The target is a sulfurtransferase from Thermodesulfobacteriota, and the sequence used here may represent one domain of the protein. Its binding site consists mostly of short helical stretches and neighbouring loops, which display a mix of aromatic, aliphatic and polar side chains.

Target sequence: MISHYLELNGKRYLLSDNYQLLDLTSWDFQIRDYIARQLNLKLSDDHVKVIELIRRSYEQREKHPFVRVVTADMAREMGPEKGTMRYFYGLFPKGIHQAFQLAGLPMQGFCF

The binder was a nanobody (VHH) of 112 residues, starting from this sequence: EVQLVESGGGLVQAGGSLRLSCVASGIILRDHNLAWYRQPPGNERDWVATIFDDFTIYADSVKGRFTVSRDNAKNTLYLQMNSLEPEDTATYYCWDDDTQIWGQGTLVTVSS

Co-folded model of the target and the binder:
Amino acid sequence: MISHYLELNGKRYLLSDNYQLLDLTSWDFQIRDYIARQLNLKLSDDHVKVIELIRRSYEQREKHPFVRVVTADMAREMGPEKGTMRYFYGLFPKGIHQAFQLAGLPMQGFCF
Amino acid sequence: EVQLVESGGGLVQAGGSLRLSCVASGIILRDHNLAWYRQPPGNERDWVATIFDDFTIYADSVKGRFTVSRDNAKNTLYLQMNSLEPEDTATYYCWDDDTQIWGQGTLVTVSS
Repeated sequence: MISHYLELNGKRYLLSDNYQLLDLTSWDFQIRDYIARQLNLKLSDDHVKVIELIRRSYEQREKHPFVRVVTADMAREMGPEKGTMRYFYGLFPKGIHQAFQLAGLPMQGFCF
Repeated sequence: EVQLVESGGGLVQAGGSLRLSCVASGIILRDHNLAWYRQPPGNERDWVATIFDDFTIYADSVKGRFTVSRDNAKNTLYLQMNSLEPEDTATYYCWDDDTQIWGQGTLVTVSS
């Protein structure tokens, strides 16, 4: 894996060449939005809410959440009509690993 | 012992078709959120398609050419790939989100 630093507004971020954040502790809205642009994904308020849900779940359990855990959290915080698999994939059409990447979670060890 | 085993890869000429299989052992795939990913040579693993319940969604690059399906009686996930192009050359992996397990991959090579 090749990595490089990116500088945004005086802060440096360590990224892989496919835009994976390599230092979880550096994650913020700047790198989130940069990665989203590289993935050609326009982030809505609902995207941001789900990314925050994923980060919170990971911080609490030190495990990547299953999609069904994410949708259960979405139902709780955004309403049952938005807490569905269909709505989740509407927000993240490339699947849960796209959402993990935007959330700055570590790679699940298998894309090297 | 939970395993996912892909098969059906091989060498095929452009315009051809292949059907990939992913057979699970040690778990039942029924009602699981399942996906195909692929890793082109020298690149990162990319999402291809997802199936859950009766819903399917595809990456734009494969829409209309690839079909994901499952046979619960055989505990098997399928990927039917039609109109193959050299750009489809990759190792294809199945992913079960409900166990967070990857298969070992099956290589597809599309010659011009």

Residues are numbered sequentially along each chain, not by an antibody scheme. All structures and binding outcomes below are computational estimates, and none was measured.

In the starting model, the binder's CDR2 lay against target Met85, Arg86 and Tyr89, its CDR3 reached His64, Phe66, Val67 and Arg68, and its framework covered His97 and Phe110. Each round applied one or more substitutions to the incumbent, the best design so far, and compared the two.

Round 1 introduced Q100W in CDR3, which was expected to enhance affinity. The binder's Gln100 had touched target Phe66 and hydrogen-bonded to Gln108 and the backbone of His64. Tryptophan instead packed against target Ile96, His97, Phe100, Gly109 and Phe110, a largely nonpolar patch that plausibly suited its broad ring. The nanobody also shifted, and its Tyr37 and Thr50 formed hydrogen bonds to the target backbone at Lys94 and Pro93, respectively. This variant became the incumbent.

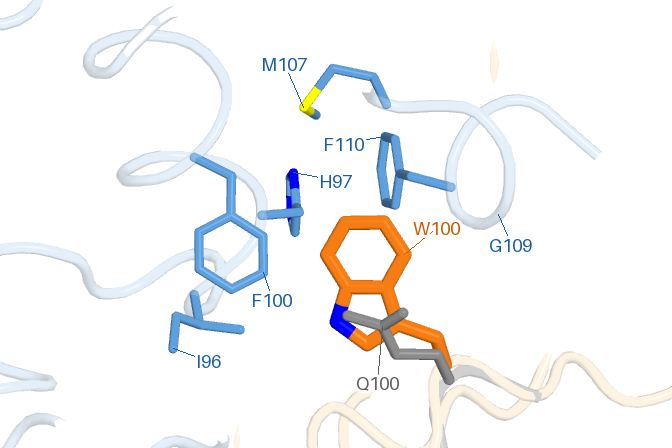
Q100W near target Ile96, His97, Phe100 and Phe110, with the old binder laid onto the new pose, the old side chain gray, the new one orange and target residues blue. Only one of the repeated predictions is pictured each time, with dashes for its possible hydrogen bonds; the text goes by what most predictions agree on, which may be fewer bonds.

Round 2 tried N33F in CDR1 and gave a far weaker predicted binder. The binder's Asn33 had both packed against and hydrogen-bonded to target Tyr89. Phenylalanine kept the packing and reached Met85, but could not form the bond. The binder's Asp97 also lost its packing against target Gly95 and Ile96, suggesting that the added bulk disturbed a neighbour.

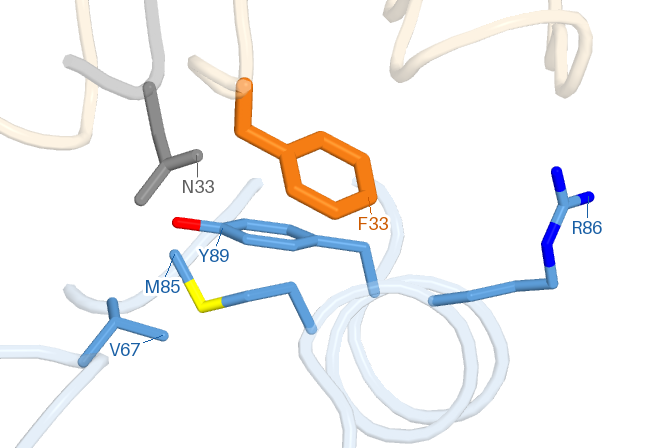
N33F beside target Val67, Met85 and Tyr89.

In round 3, N33Y+D97F+W100R was predicted to be very harmful. The combination replaced two small polar side chains that bonded to target Tyr89 with aromatic rings, and put a charge where tryptophan had covered the nonpolar patch. No reliable binding pose emerged, and the blame could not be divided among the three.

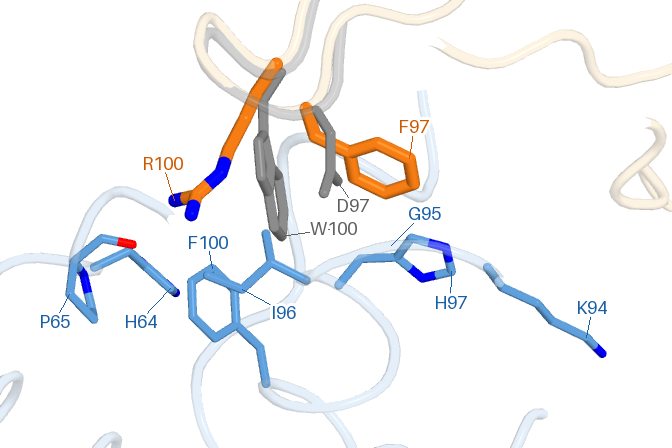
W100R and D97F near target Gly95, Ile96, His97 and Phe100, with the variant laid onto the earlier design's pose.

F52V, the CDR2 substitution of round 4, was superior by the score. The binder's Phe52 had contacted target Met85, Arg86 and Tyr89, and valine retained Met85 and Tyr89. The binder's Asn33 lost its hydrogen bond, but its Asp97 gained packing against target Tyr89 and its Trp100 against Pro65. A smaller hydrophobic group may have let these residues settle more closely. Val52 was carried forward alongside Trp100.

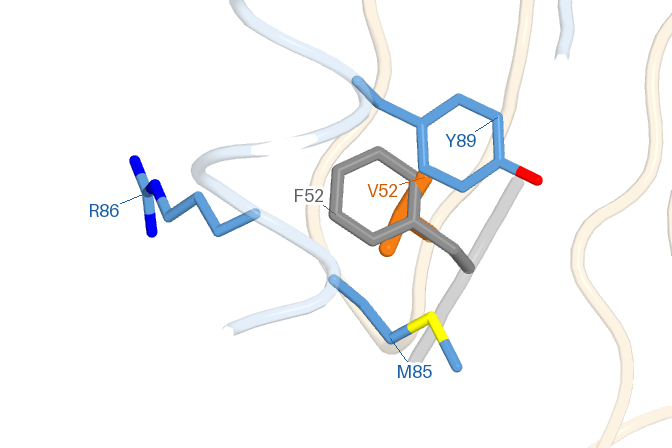
F52V facing target Met85, Arg86 and Tyr89.

Round 5 made W95V in CDR3, which was expected to reduce affinity. The binder's Trp95 had rested on target His97 and Phe112, whereas valine made no consistent contact. The pose moved, and the binder's Trp100 exchanged target His64 and Pro65 for His97 and Gln108. Valine was probably too short to replace the ring.

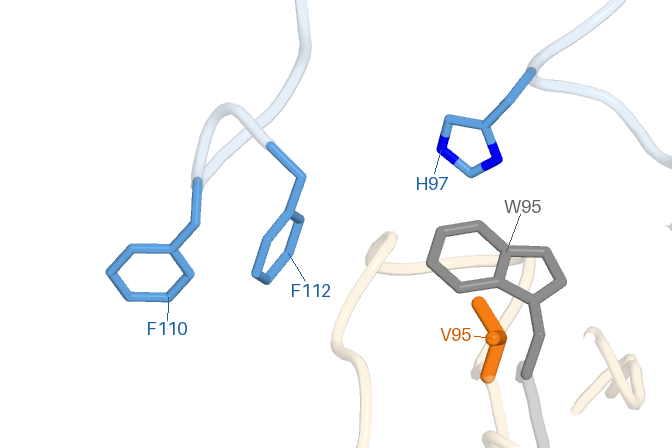
W95V near target His97, Phe110 and Phe112.

Round 6 tested F55W in CDR2, with little predicted effect. The binder's Phe55 had packed against target Arg86, and tryptophan extended that contact to Tyr89 and Gly90. Touching more of the target brought no clear benefit, so the incumbent stayed.

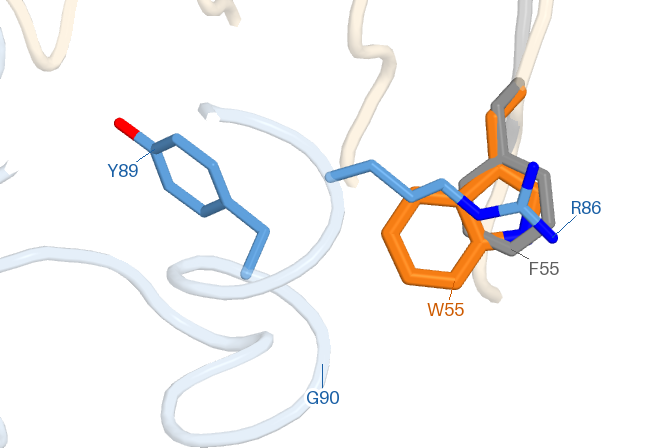
F55W alongside target Arg86, Tyr89 and Gly90.

The combination in round 7, I28T+N33P+V52F, was predicted to be harmless but no improvement. Binder position 28 had no lasting target contact with either side chain. Proline at 33 preserved the packing against target Tyr89, while phenylalanine at 52 touched only Met85, and the binder's Asp98 gained a salt bridge to target Arg68. Gains and losses may have cancelled, and the set was not retained.

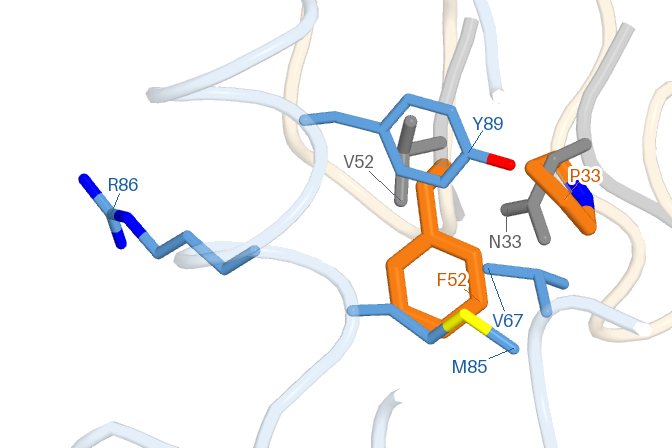
V52F and N33P near target Val67, Met85 and Tyr89.

Round 8 placed D98W in CDR3, and the variant was expected to bind much more weakly. The binder's Asp98 had only grazed target Phe66 and Val67, while tryptophan packed against Phe66 and Arg68. These added contacts do not explain the drop, although a large rigid ring may have been awkward for the loop.

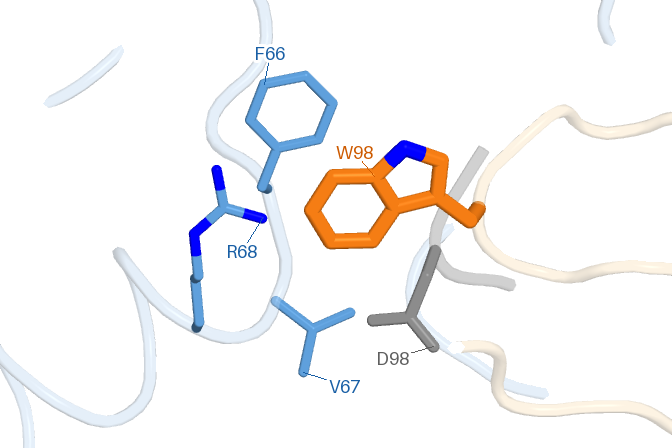
D98W next to target Phe66, Val67 and Arg68.

At the same position, D98M in round 9 left predicted affinity essentially unchanged. Methionine packed against target Val67, and elsewhere the binder's Asp54 gained a salt bridge to target Arg86. Position 98 thus seemed not to need its charge, and to accommodate a flexible chain better than a bulky ring. The incumbent kept Asp98.

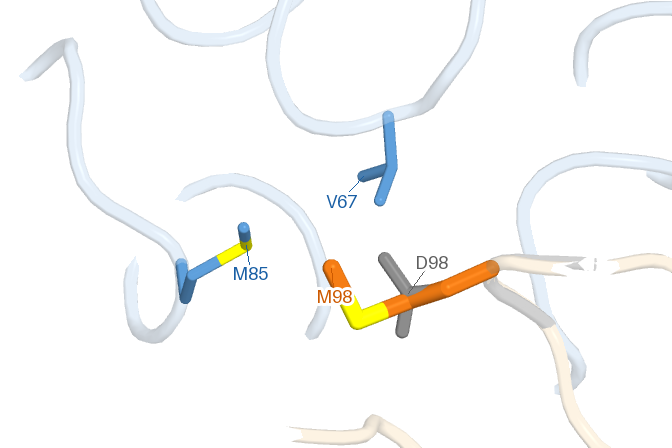
D98M with target Val67 and Met85.

Round 10 turned to D97I in CDR3, which was far inferior by the score. The binder's Asp97 had nestled against target Tyr89, Gly95 and Ile96, hydrogen-bonding to Tyr89 and to the backbone of Ile96. An isoleucine side chain can make neither bond, and the model no longer found a dependable pose.

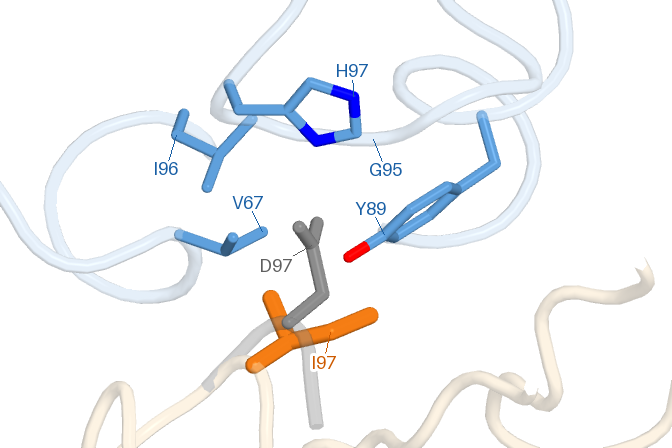
D97I among target Tyr89, Gly95, Ile96 and His97.

Round 11 combined N33S+W95L+D97L and was expected to reduce affinity sharply. Serine at 33 traded packing on target Tyr89 for a hydrogen bond to Arg68. Leucine at 95 lost the contacts with target His97 and Phe112, and leucine at 97 touched only Val67. The nanobody moved, giving up its bonds to the target backbone at Pro93 and Lys94. Any of the three could have contributed.

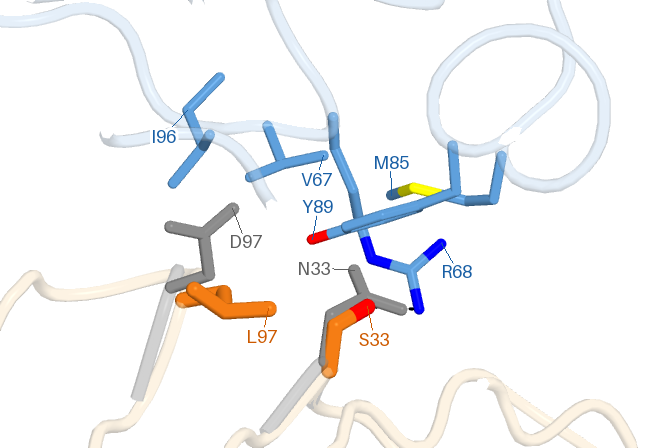
D97L and N33S near target Val67, Arg68 and Tyr89, with the old binder laid onto the new pose.

With D97V in round 12, the design was again predicted to be a much weaker binder, and its placement was uncertain. Valine is close to aspartate in size, so the missing hydrogen bonds to target Tyr89 and Ile96 were a likelier cause than excess bulk.

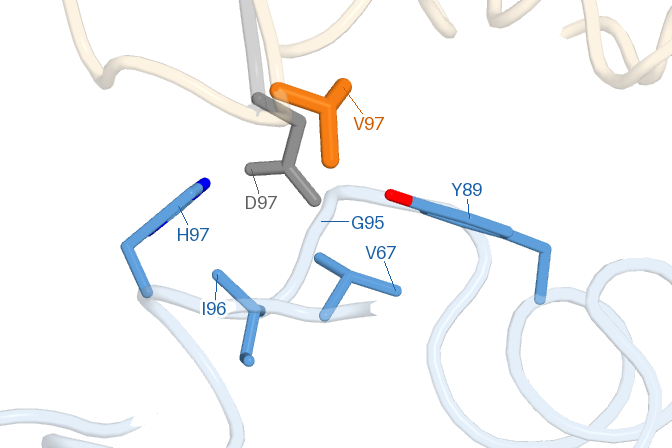
D97V near target Tyr89, Gly95 and Ile96, with the variant laid onto the earlier design's pose.

Round 13 tried D97Y, which was predicted to be severely harmful. It too yielded no trustworthy pose. Tyrosine can hydrogen-bond, but its hydroxyl sits at the end of a large ring and presumably could not stand in for the compact carboxylate between target Tyr89 and Ile96.

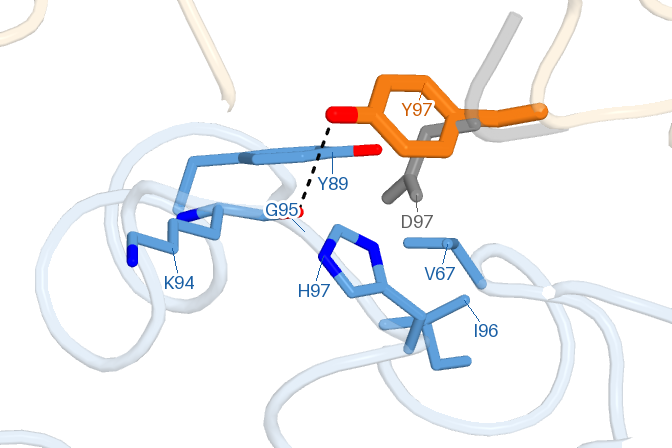
D97Y with target Tyr89, Lys94, Gly95 and Ile96.

V52L+D97S+W100K, in round 14, was far inferior by the score and had no well-defined pose. It enlarged the side chain facing target Met85, shortened the polar group at binder position 97, and put lysine where tryptophan had met target His64, Pro65, Phe66, Ile96, Phe100 and Phe110. Losing the carboxylate and charging a nonpolar contact were both plausible causes, but neither was isolated.

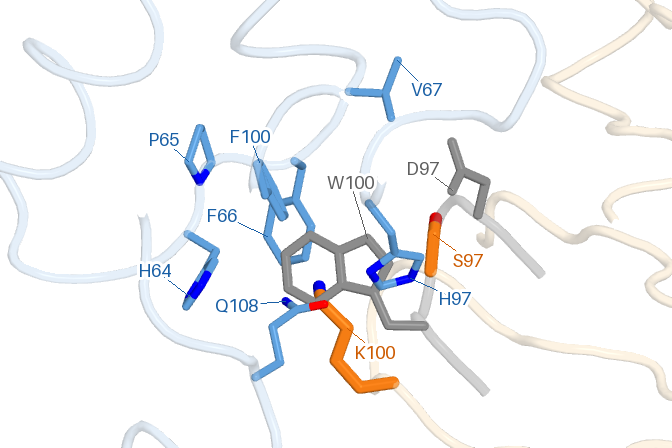
W100K and D97S near target His64, Phe66, His97 and Phe100.

Round 15 returned to CDR1 with N33L, for a large expected loss of affinity. Leucine packed against target Val67 and Met85 instead of Tyr89. The pose shifted, the binder's Tyr37 and Thr50 lost their bonds to the target backbone, and its Val52 left target Tyr89. As with phenylalanine, a larger hydrophobic side chain at 33 appeared to unsettle the surrounding interface.

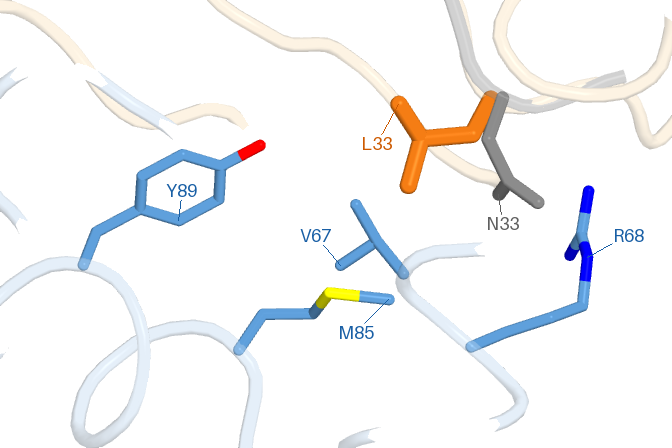
N33L near target Val67, Met85 and Tyr89, with the old binder laid onto the new pose.

In round 16, V52T produced a much weaker predicted binder. Threonine has nearly the shape of valine, with a hydroxyl in place of one methyl, yet it only brushed target Met85 and Tyr89 where valine had packed against them. That surface apparently preferred a fully nonpolar partner.

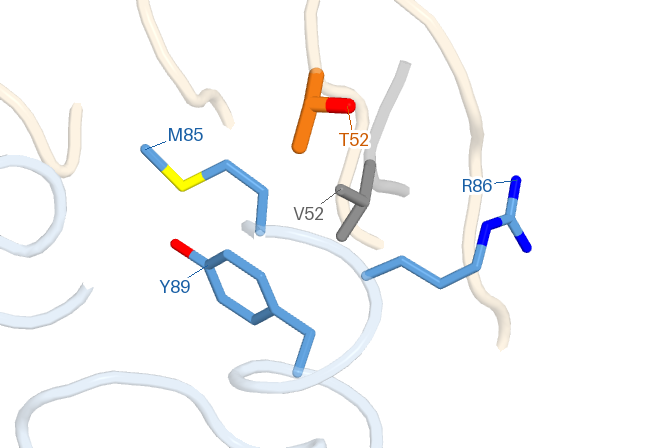
V52T opposite target Met85, Arg86 and Tyr89.

Round 17 brought together V52F+F55W+W100M, which was expected to enhance affinity. Phenylalanine at 52 packed against target Met85, Arg86 and Tyr89, while tryptophan at 55 gave up Arg86 and only skimmed Tyr89. Methionine at 100 kept target His64, Pro65, Phe66 and Phe100, and exchanged Ile96 and Phe110 for Gln108. In the shifted pose, the binder's Tyr37 lost its bond to target Lys94 but packed against His97 and Met107, and its Glu44 bonded to target Ser16.

Earlier, F55W alone had made little difference and valine had outperformed phenylalanine at 52. It is tempting to credit the flexible methionine, but W100M was never tested alone, so the gain belongs to the combination. All three substitutions entered the new incumbent.

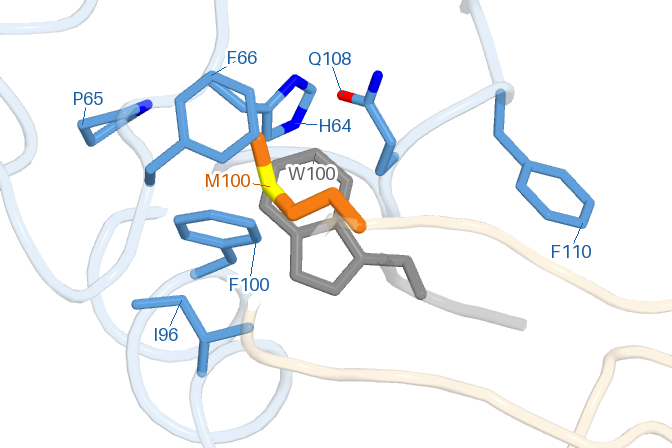
W100M among target His64, Pro65, Phe66, Phe100 and Gln108.

Round 18 applied M100N to this incumbent and was predicted to be very harmful, leaving no credible pose. Short, polar asparagine probably could not fill the space that methionine had occupied among target Pro65, Phe66 and Phe100. This agreed with the earlier preference for tryptophan over glutamine.

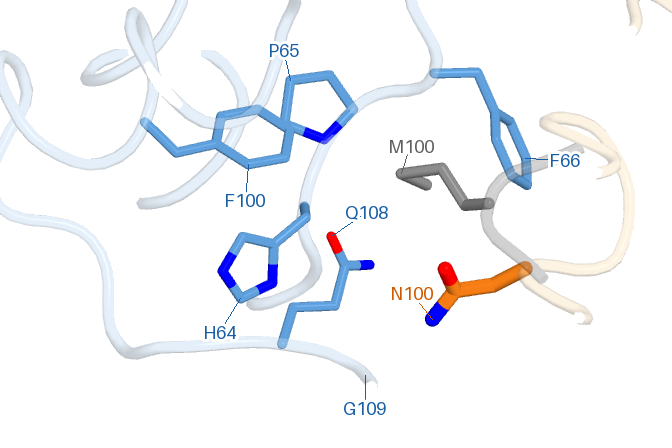
M100N near target Pro65, Phe66, Phe100 and Gln108.

F52Y in round 19 was expected to reduce affinity greatly. Tyrosine retained target Tyr89 but lost Met85 and Arg86, and the binder's Tyr37, Ile57 and Trp95 each lost a contact as well. As with threonine, a hydroxyl at position 52 seemed poorly tolerated.

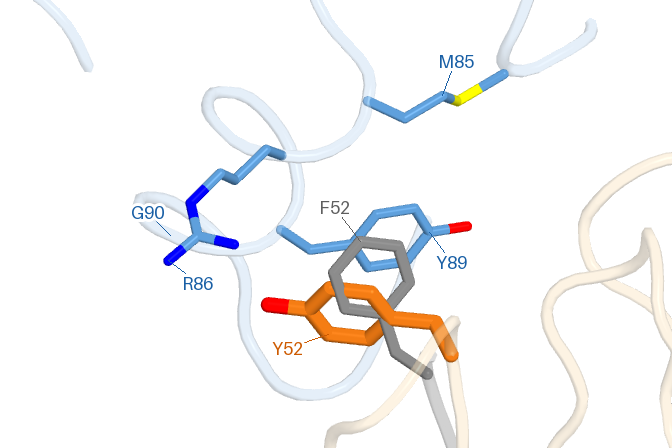
F52Y beside target Met85, Arg86, Tyr89 and Gly90.

The best design overall was the one from round 17: EVQLVESGGGLVQAGGSLRLSCVASGIILRDHNLAWYRQPPGNERDWVATIFDDWTIYADSVKGRFTVSRDNAKNTLYLQMNSLEPEDTATYYCWDDDTMIWGQGTLVTVSS

It differed from the start only by F55W+Q100M, since position 52 had reverted to phenylalanine. It was predicted to be a far stronger binder than the starting nanobody, and its interface was modelled with confidence.

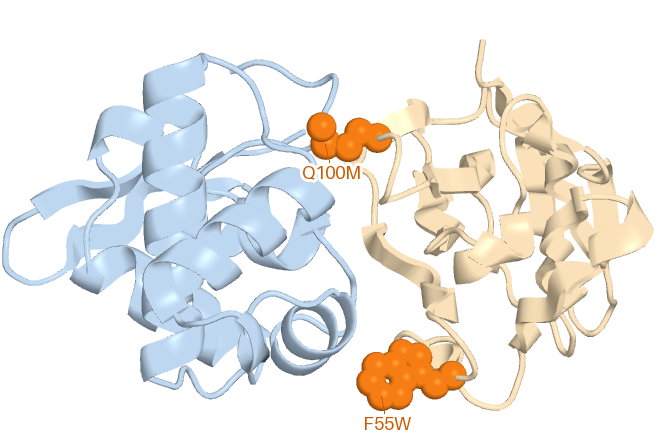
The whole final complex, with the target pale blue, the binder pale orange and the side chains that differ from the start shown as orange spheres.

For this target, the predictions favor a short polar anchor surrounded by hydrophobic packing. The anchor is the binder's Asp97, which bonds to target Tyr89 and the backbone of Ile96, and no variant that replaced it held up. Binder position 100 is best served by a sizeable nonpolar side chain, methionine or tryptophan, against the patch around target Phe66 and Phe100. Position 52 favors phenylalanine or valine, depending on its neighbours, against target Met85 and Tyr89. The binder's Trp95 is worth keeping on target His97, which framework Tyr37 and Trp102 also cover, and position 33 should stay compact beside target Tyr89.

Binder positions 55 and 98 appear more forgiving, accepting tryptophan and methionine, respectively. The predictions argue against hydrophobic or aromatic replacements at 97, polar side chains at 100, hydroxyls at 52, phenylalanine or leucine at 33, a shorter side chain at 95, and tryptophan at 98.